The target was gamma-butyrobetaine dioxygenase from Planctomycetia.

Target sequence: MSNVPLDLQALRELGRLHVVWNDGETDFPFVFLRRQCQCAQCVNEWTGEQILDPASVSDDISVESMDLVGSYAVRIHWSDGHNSGLFTWDRLRELSRLLES

Starting antibody Fv: VH: EVQLVQSGAEVKKPGASVKVSCKASGYTFTSYHMHWVRQAPGQGLEWIGGIFVALGGAYYRRKFQGRVTMTADTSTSTVYMELSSLRSEDTAVYYCARGLSEGFEFDKSLGYWGQGTLVTVSS VL: DVQVTQSPSSLSASVGDRVTITCRSSQSISYRNRGNSLSWYLHKPGKAPQLLIYDISKRFSGVPDRFSGSGSGTDFTLTISSLQPEDFATYYCLQAYPVYATFGQGTKVEIK

The predicted pose of the binder on its target:
């Protein structure tokens, strides 16, 4: 079973990214995903330390647009102008488990 | 102009499979969902499922899970619906329909429709 | 699965009449009231269905302004303010959810 989702929808009025998997569904709060960005602007690539201050992410953060990156990821263009990070399908599956905890 | 052109009518026996095609033109094929809807004689419209072409992911109404497969061929801008283990109650006109909004928007409004394909299942 | 019920199942009307069709779901389509999860269609025998209204109340391109949609929660309405000869058809609502969509059973509008 692949972690590639069947569908992926920005639910802007609720601030959630809805992902349909082959075995279930996940609603990711936008603010949660934005705080989980792992690009070089958000995470020190040498140490793994988070550079992004989670508190700096507005509670009303939204998705402007999304692009598929190859067959393995989505790039999200956030309303705060941030667009350098990717979410791989494997990463999104990992994050879905974090939400369940 | 958006056009959806479906393959021709089919006559099948119970237990067989049918594969209906829907060739799209006039828009960026990969940017949209394609849906399938059917109408059996004397019945209403029934949504079967859809596919997000760019992602290749198909999603189906539970009733059809396990009997239906939806695929897309980006080289020919064509979506296919295959229905297996056919029964007489699968006799219907099958429509493809393109979603109104582009890909990542929540939207199952069906803006543009193919001409329909009659599938007849008879013993 | 969500059940979607239209009423009436059929009606007879004359040209010029105001026609009201309702669509009710067994669950709120409120994915917390997203606004764009209900649409209305017109269907004539031998033709493909045609989108009339999307996002509860927005007319699709080319749809005459005699068609309007409204509603919230579990209850939605299509109104034809002055029925025309071309409006005799079967009408369907489609309620959409993140994973799937469900048509109502249809409302046949016949000439009196």
């Amino acid at each position: 079973m692949s972690n590639v989702p069947l569908d992926l929808q920005a639910l802007r009025e609720l601030g959630r990214l809805h992902v349909v998997w082959n075995d279930g569904e996940t609603d990711f709060p936008f603010v949660f995903l934005r705080r989980q960005c792992q690009c070089a602007q958000c995470v020190n690539e040498w140490t793994g330390e988070q550079i992004l201050d989670p508190a700096s992410v507005s509670d009303d953060i939204s998705v402007e647009s999304m692009d598929l990156v190859g067959s393995y990821a989505v790039r999200i263009h956030w309303s705060d102008g941030h667009n350098s990070g990717l979410f791989t399908w494997d990463r999104l599956r990992e994050l879905s488990r974090l939400l369940e905890s | 102009e958006v056009q959806l052109v479906q393959s021709g009518a089919e006559v099948k026996k119970p237990g067989a499979s049918v594969k209906v095609s829907c060739k799209a033109s006039g828009y960026t094929f990969t940017s949209y969902h394609m849906h399938w809807v059917r109408q059996a004689p004397g019945q209403g419209l029934e949504w079967i499922g859809g596919i997000f072409v760019a992602l290749g992911g198909a999603y189906y109404r539970r009733k059809f899970q396990g009997r239906v497969t939806m695929t897309a061929d980006t080289s020919t801008s064509t979506v296919y619906m295959e229905l297996s283990s056919l029964r007489s109650e699968d006799t219907a006109v099958y429509y493809c329909a393109r979603g109104l909004s582009e890909g990542f928007e929540f939207d199952k409004s069906l803006g543009y429709w193919g001409q329909g394909t009659l599938v007849t299942v008879s013993s | 699965d969500v059940q979607v019920t239209q009423s009436p199942s059929s009606l007879s009307a004359s040209v010029g009449d105001r026609v009201t069709i309702t669509c009710r779901s067994s669950q709120s389509i409120s994915y917390r009231n997203r606004g764009n999860s209900l649409s209305w269609y017109l269907h004539k025998p031998g033709k493909a269905p045609q989108l009339l209204i999307y996002d509860i109340s927005k007319r699709f391109s080319g749809v005459p302004d005699r068609f309007s949609g409204s509603g919230s929660g579990t209850d939605f309405t299509l109104t034809i303010s002055s029925l025309q000869p071309e409006d005799f058809a079967t009408y369907y609502c489609l309620q959409a959810y993140p994973v799937y969509a469900t048509f109502g059973q249809g409302t046949k509008v016949e000439i009196k």

All structures and binding outcomes described here were predicted by computation, and none was measured in an assay.

## Mutant 1: H:F106P

H:F106P replaced a phenylalanine in CDR-H3 with proline. (H: and L: mark the binder's heavy and light chains, target residues carry no prefix, and each chain is numbered sequentially.) The phenylalanine had rested against Q9 and L11 of the target. Between this mutant and the starting design, the advantage in predicted binding went to the mutant.

The proline kept the contact with L11 and gave up the one with Q9. Because its ring closes onto the backbone, proline restricts the shapes a loop can take, so the gain may have come from holding CDR-H3 in a suitable conformation. This mutant became the template, the best design so far, on which further mutations were made.

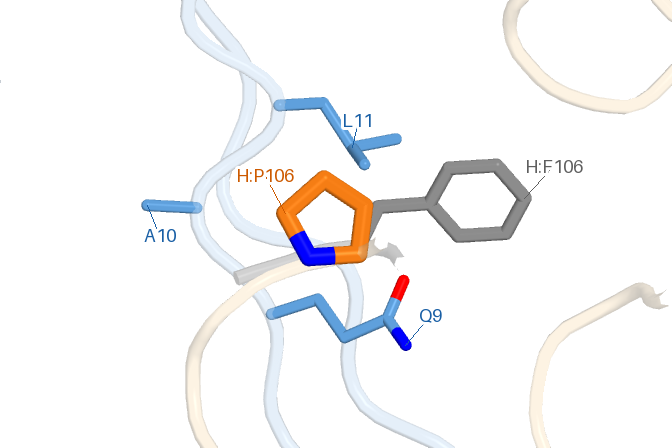
H:F106P beside target Q9, A10 and L11, with the old side chain in gray, the new one in orange and the target's residues in blue. The close-ups each come from a single predicted structure, whose polar contacts are dashed; some don't hold up in repeat predictions, and the text doesn't count them.

## Mutant 2: H:G57A

H:G57A added a methyl group to a CDR-H2 glycine that had only grazed target L6. Predicted binding strength was lower for the mutant than for the template.

The alanine made closer contact with L6, so the contacts alone did not explain the loss. Glycine can adopt backbone angles that are costly for other residues, and the loop may have needed that freedom more than it needed extra packing. The glycine was kept.

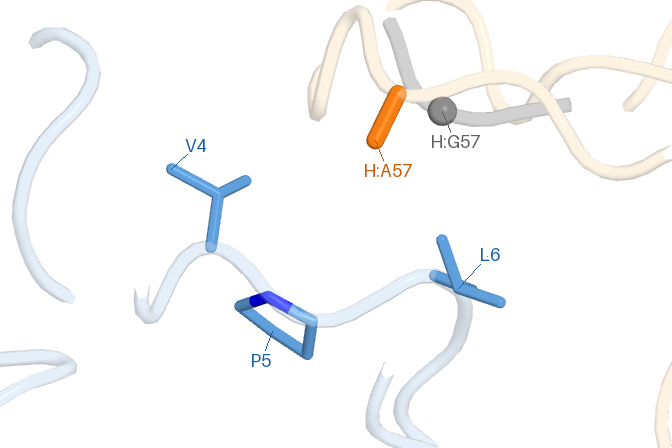
H:G57A near target V4, P5 and L6.

## Mutant 3: H:F52P

H:F52P put proline in place of a CDR-H2 phenylalanine that lay lightly against target L6 and D7. Owing to this mutation, the modelled complex weakened greatly.

The mutant could not be placed reliably on the target, leaving no new contacts to interpret. Proline removed both the aromatic ring and the backbone amide hydrogen, and it may have distorted CDR-H2. The restraint that seemed to help at H:106 did not transfer to this position, and H:F52 stayed.

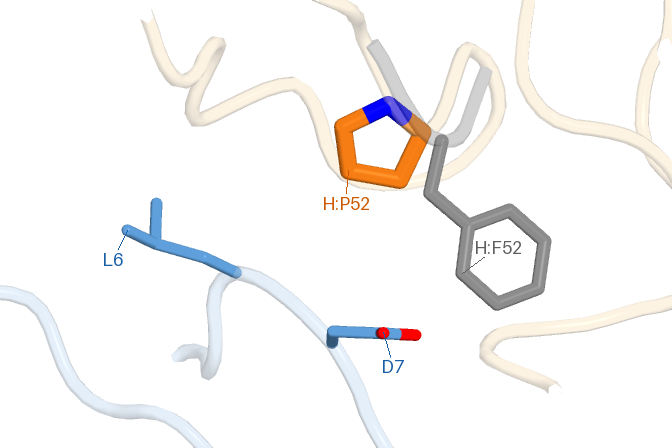
H:F52P laid onto the template's pose, with target L6 and D7.

## Mutant 4: H:P106W

H:P106W exchanged the CDR-H3 proline, which sat against target L11, for tryptophan. The mutant was predicted to be a worse binder than the template.

Despite its size, the tryptophan only brushed Q9 and L11. Elsewhere, L:N33 gained a contact with L11, while H:F104 lost its backbone hydrogen bond to the backbone of target A10. Such bonds need precise alignment, so the loss suggested that trading proline for a bulky ring had shifted the loop. The template was unchanged.

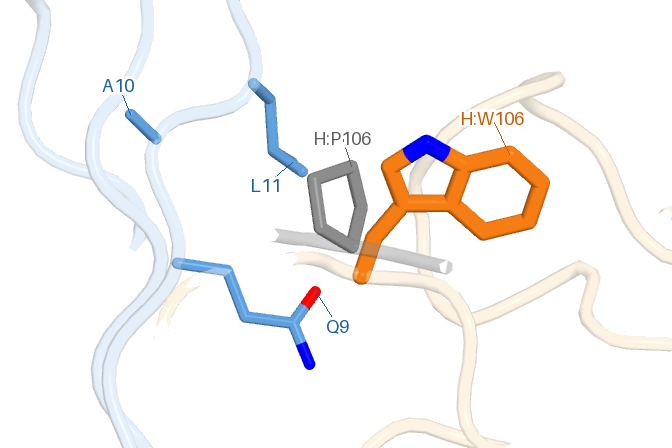
H:P106W with target Q9, A10 and L11.

## Mutant 5: H:P106I

H:P106I placed isoleucine, a branched aliphatic residue, where the same proline met target L11. In computed binding, the template held a large advantage over this mutant.

No dependable binding pose emerged. Isoleucine would ordinarily be a good partner for a leucine, so hydrophobicity alone did not appear to be what the position required. Losing the proline's restraint while adding a branch next to the backbone may have disfavored the bound shape of the loop. The proline was retained.

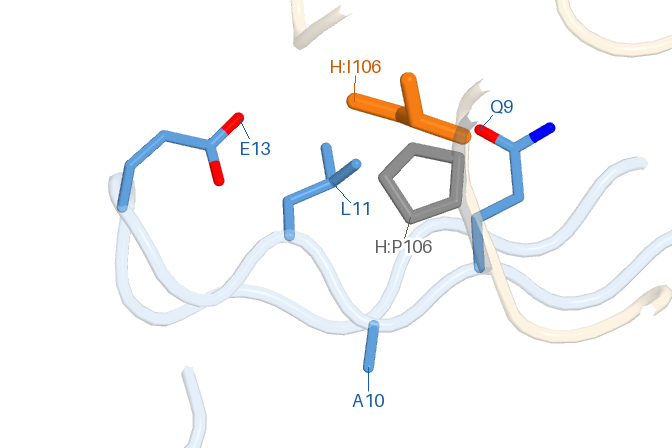
H:P106I with target Q9, A10, L11 and E13.

## Mutant 6: H:L55K

H:L55K introduced lysine at a CDR-H2 leucine that had nestled among target P5, L68 and W89. The mutant's expected binding strength was far lower than the template's.

Its position on the target became uncertain, but the leucine's surroundings suggested a reason. Proline, leucine and tryptophan formed a largely nonpolar patch, where a lysine would have had to shed water without finding an opposite charge in return. The template kept H:L55.

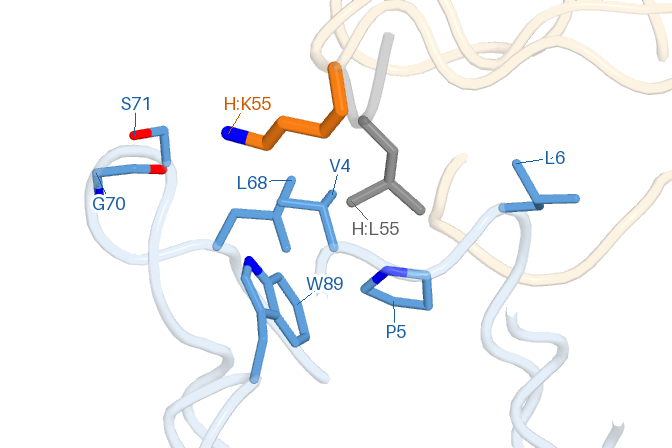
H:L55K laid onto the template's pose, among target residues including P5, L68, S71 and W89.

## Mutant 7: H:P106Y

H:P106Y substituted tyrosine for the CDR-H3 proline that contacted target L11. With this mutation, the predicted complex weakened.

The tyrosine still lay against L11, so a missing contact was not the evident cause. Phenylalanine, tryptophan, isoleucine and tyrosine had now all fared worse than proline here. The simplest inference was that proline's compact ring and constrained backbone mattered more than a large hydrophobic surface. H:P106 remained in the template.

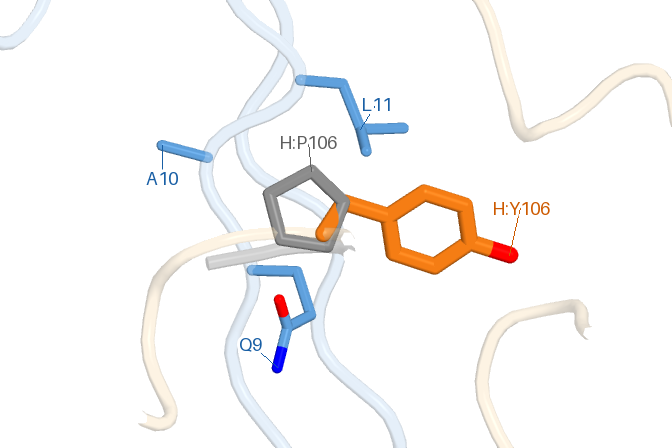
H:P106Y next to target Q9, A10 and L11.

## Mutant 8: H:K108H

H:K108H changed a CDR-H3 lysine to histidine. In the template, the lysine formed a salt bridge with target D7. As modelled, the mutant was a far worse binder than the template.

The prediction did not settle on a trustworthy arrangement of the complex. Histidine is shorter than lysine and mostly uncharged near neutral pH, so it probably lacked both the reach and the charge to pair with D7. The lysine was kept.

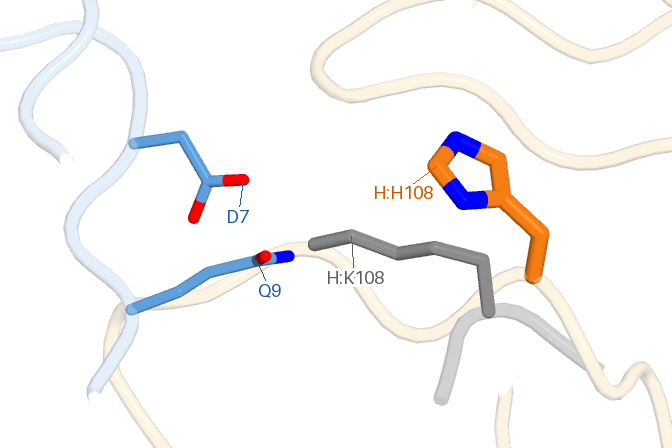
H:K108H laid onto the template's pose, with target D7 and Q9.

## Mutant 9: H:H33N

H:H33N replaced a CDR-H1 histidine, which was hydrogen bonded to target D7, with asparagine. The comparison of predicted binding favored the template.

The asparagine made only slight contact with D7, and the hydrogen bond was gone. H:F52 gained contact with D7 and L:R34 formed a salt bridge with target D27, while H:L55 lost contact with P5. Asparagine can form hydrogen bonds, but it was probably too short to make this one, and the gains elsewhere apparently did not compensate. Together with H:K108H, this pointed to D7 as a polar anchor with exacting geometry. H:H33 stayed.

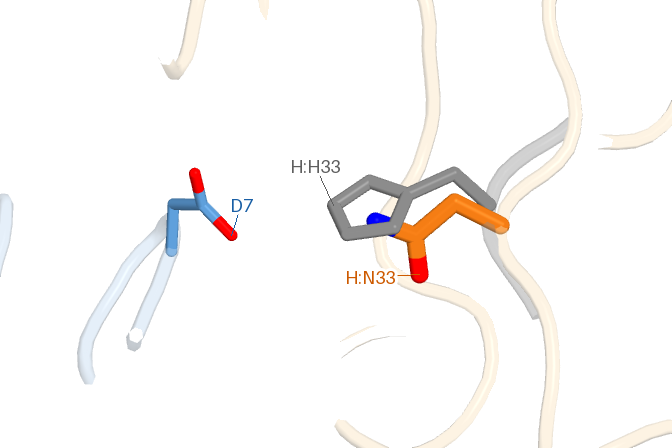
H:H33N beside target D7.

## Mutant 10: H:E105Y

H:E105Y put tyrosine in place of the CDR-H3 glutamate that formed a salt bridge with target R12. Computed binding strength fell far below that of the template.

The tyrosine lay against A10 and R12, so the position still touched the target, but the charge pair had disappeared. An aromatic ring can interact favorably with arginine, yet here it seemed a poor substitute for a carboxylate. The glutamate was retained.

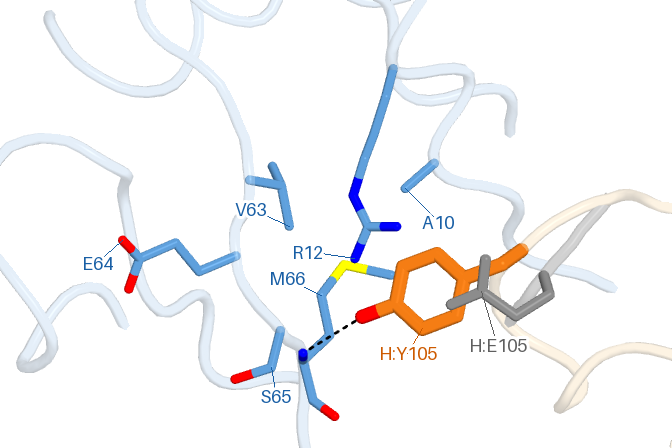
H:E105Y with target A10, R12 and the stretch from V63 to M66.

## Mutant 11: L:P98A

L:P98A converted a CDR-L3 proline, which leaned on target H18, to alanine. As a result of this mutation, the modelled complex strengthened.

In place of the H18 contact, the alanine made a backbone hydrogen bond to target Q9, and H:Y59 gained contact with target L6. Replacing proline frees a backbone amide hydrogen and relaxes the loop, and either change could have allowed the new bond. A side chain substitution thus appeared to act through the main chain. L:P98A joined H:F106P in the template.

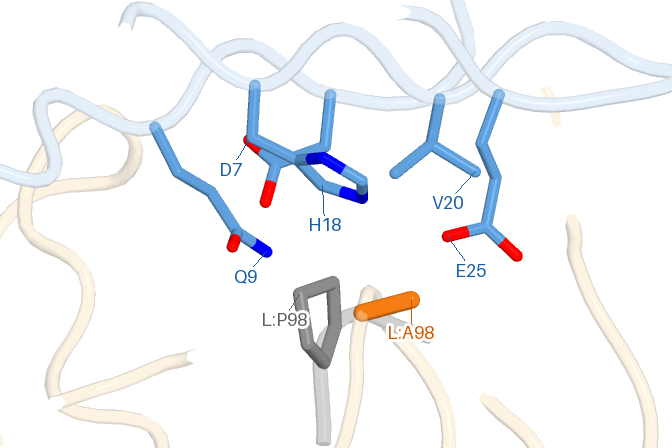
L:P98A with target D7, Q9, H18, V20 and E25.

## Mutant 12: L:Y31S

L:Y31S shortened a CDR-L1 tyrosine to serine. The tyrosine had made only glancing contact with target L14. The mutant was predicted to be about as good a binder as the template.

The serine had no consistent contact with the target. Since a whole aromatic ring could be removed with little effect, the position probably lay at the rim of the interface and contributed little. The mutation was not carried forward.

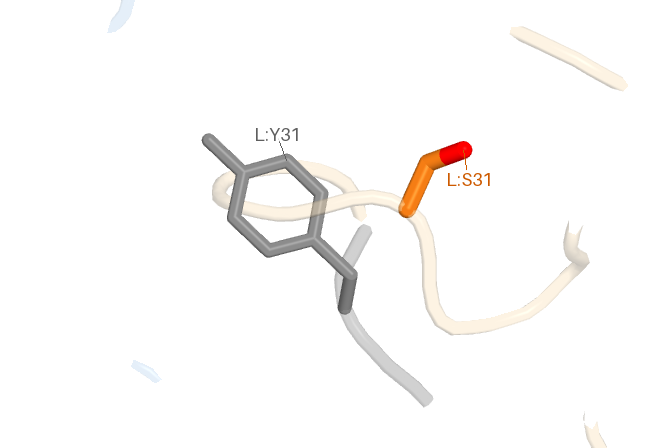
L:Y31S, with no target residue near enough to be drawn.

## Mutant 13: H:G103M

H:G103M gave a long, flexible side chain to a CDR-H3 glycine that had scarcely reached target D7 and L8. Set against the template, the mutant had the advantage in predicted binding.

The methionine settled against target L68, a leucine also contacted by H:L55 and H:F104. In addition, H:F52 gained packing with L6 and L8, and H:L55 with S71. Methionine can bend to fit a nonpolar surface, and it probably filled unused space and helped CDR-H2 sit more closely. Unlike H:G57, this glycine could be replaced with benefit, and H:G103M entered the template.

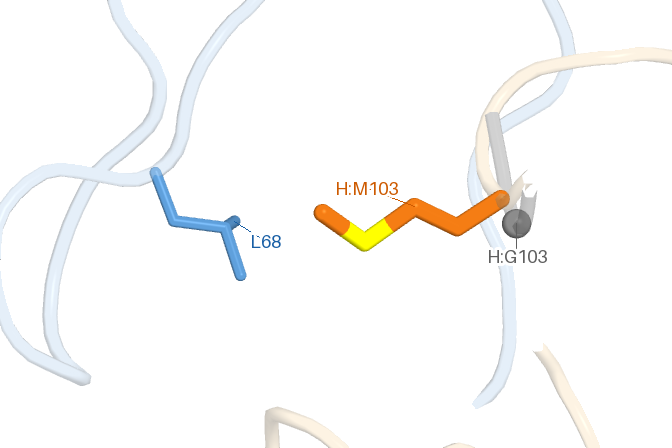
H:G103M beside target L68.

## Mutant 14: L:Y31M

L:Y31M put methionine in place of the CDR-L1 tyrosine that skimmed target L14. Expected binding strength was roughly level with the template's.

The methionine just reached target E13, exchanging one marginal contact for another. Neither a small polar residue nor a flexible nonpolar one had made a clear difference, which supported the view that the position was peripheral. The template kept its tyrosine.

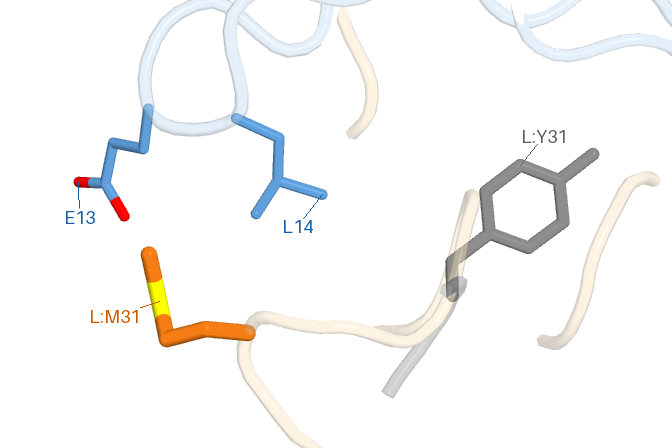
L:Y31M near target E13 and L14, with the template laid onto the mutant's pose.

## Mutant 15: L:F60A

L:F60A trimmed a CDR-L2 phenylalanine to alanine. The phenylalanine had no lasting contact with the target. After this mutation, the predicted complex held together about as well as before.

The alanine did not engage the target either, as expected for a position outside the binding surface. The result did not show whether the ring mattered for the antibody's own stability. The mutation was not adopted.

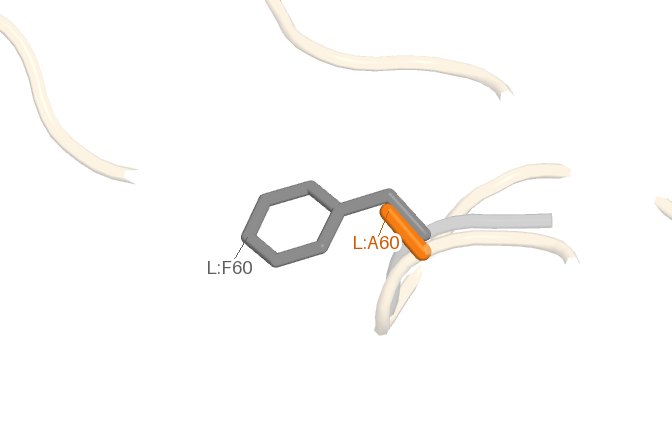
L:F60A, with no target residue close enough to appear.

## The best design and the target's preferences

The best design of the series was mutant 13, which carried H:F106P/H:G103M/L:P98A. It was predicted to bind far better than the starting design, and its interface was modelled with confidence.

Final sequences: VH: EVQLVQSGAEVKKPGASVKVSCKASGYTFTSYHMHWVRQAPGQGLEWIGGIFVALGGAYYRRKFQGRVTMTADTSTSTVYMELSSLRSEDTAVYYCARGLSEMFEPDKSLGYWGQGTLVTVSS VL: DVQVTQSPSSLSASVGDRVTITCRSSQSISYRNRGNSLSWYLHKPGKAPQLLIYDISKRFSGVPDRFSGSGSGTDFTLTISSLQPEDFATYYCLQAYAVYATFGQGTKVEIK

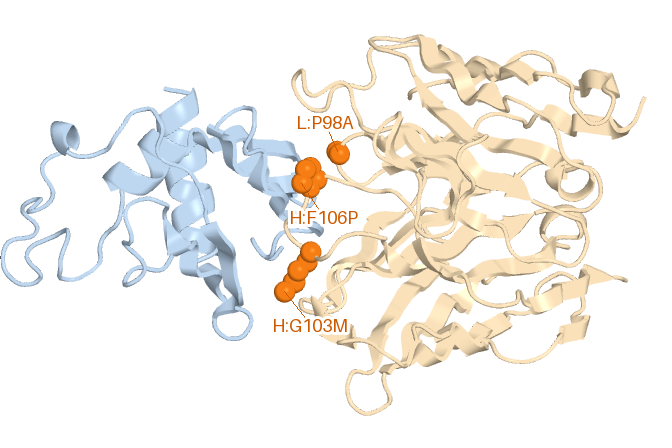
The whole final complex, with the target in pale blue, the binder in pale orange and the side chains that differ from the start as orange spheres.

The predictions favored a binder that followed the target from V4 to R12 and covered the neighboring nonpolar surface around L68, mostly with its heavy chain. In CDR-H2, a leucine at H:55 met V4, P5, L68, S71 and W89, and a phenylalanine at H:52 lay along L6, D7 and L8. In CDR-H3, methionine at H:103 was preferred to glycine and added to the cover over L68. H:F104 contacted L8, M66, L68 and V74 while bonding through its backbone to A10. H:Y59 touched L6, and L:V99 touched L6, D7 and V20. H:F104, H:Y59 and L:V99 were never mutated, so their importance rested on modelled contacts alone.

At the target's charged residues, the predictions favored matched partners with enough reach: lysine at H:108 and histidine at H:33 for D7, and glutamate at H:105 for R12. Backbone preferences were specific to each site, with proline favored at H:106, glycine at H:57, and alanine over proline at L:98.

The changes tried at L:31 and L:60 made little predicted difference. Those to avoid, according to the predictions, were a charge in the nonpolar patch at H:55, the loss of either salt bridge or of the histidine's hydrogen bond, proline at H:52, even a methyl group at H:57, and aromatic or branched side chains at H:106.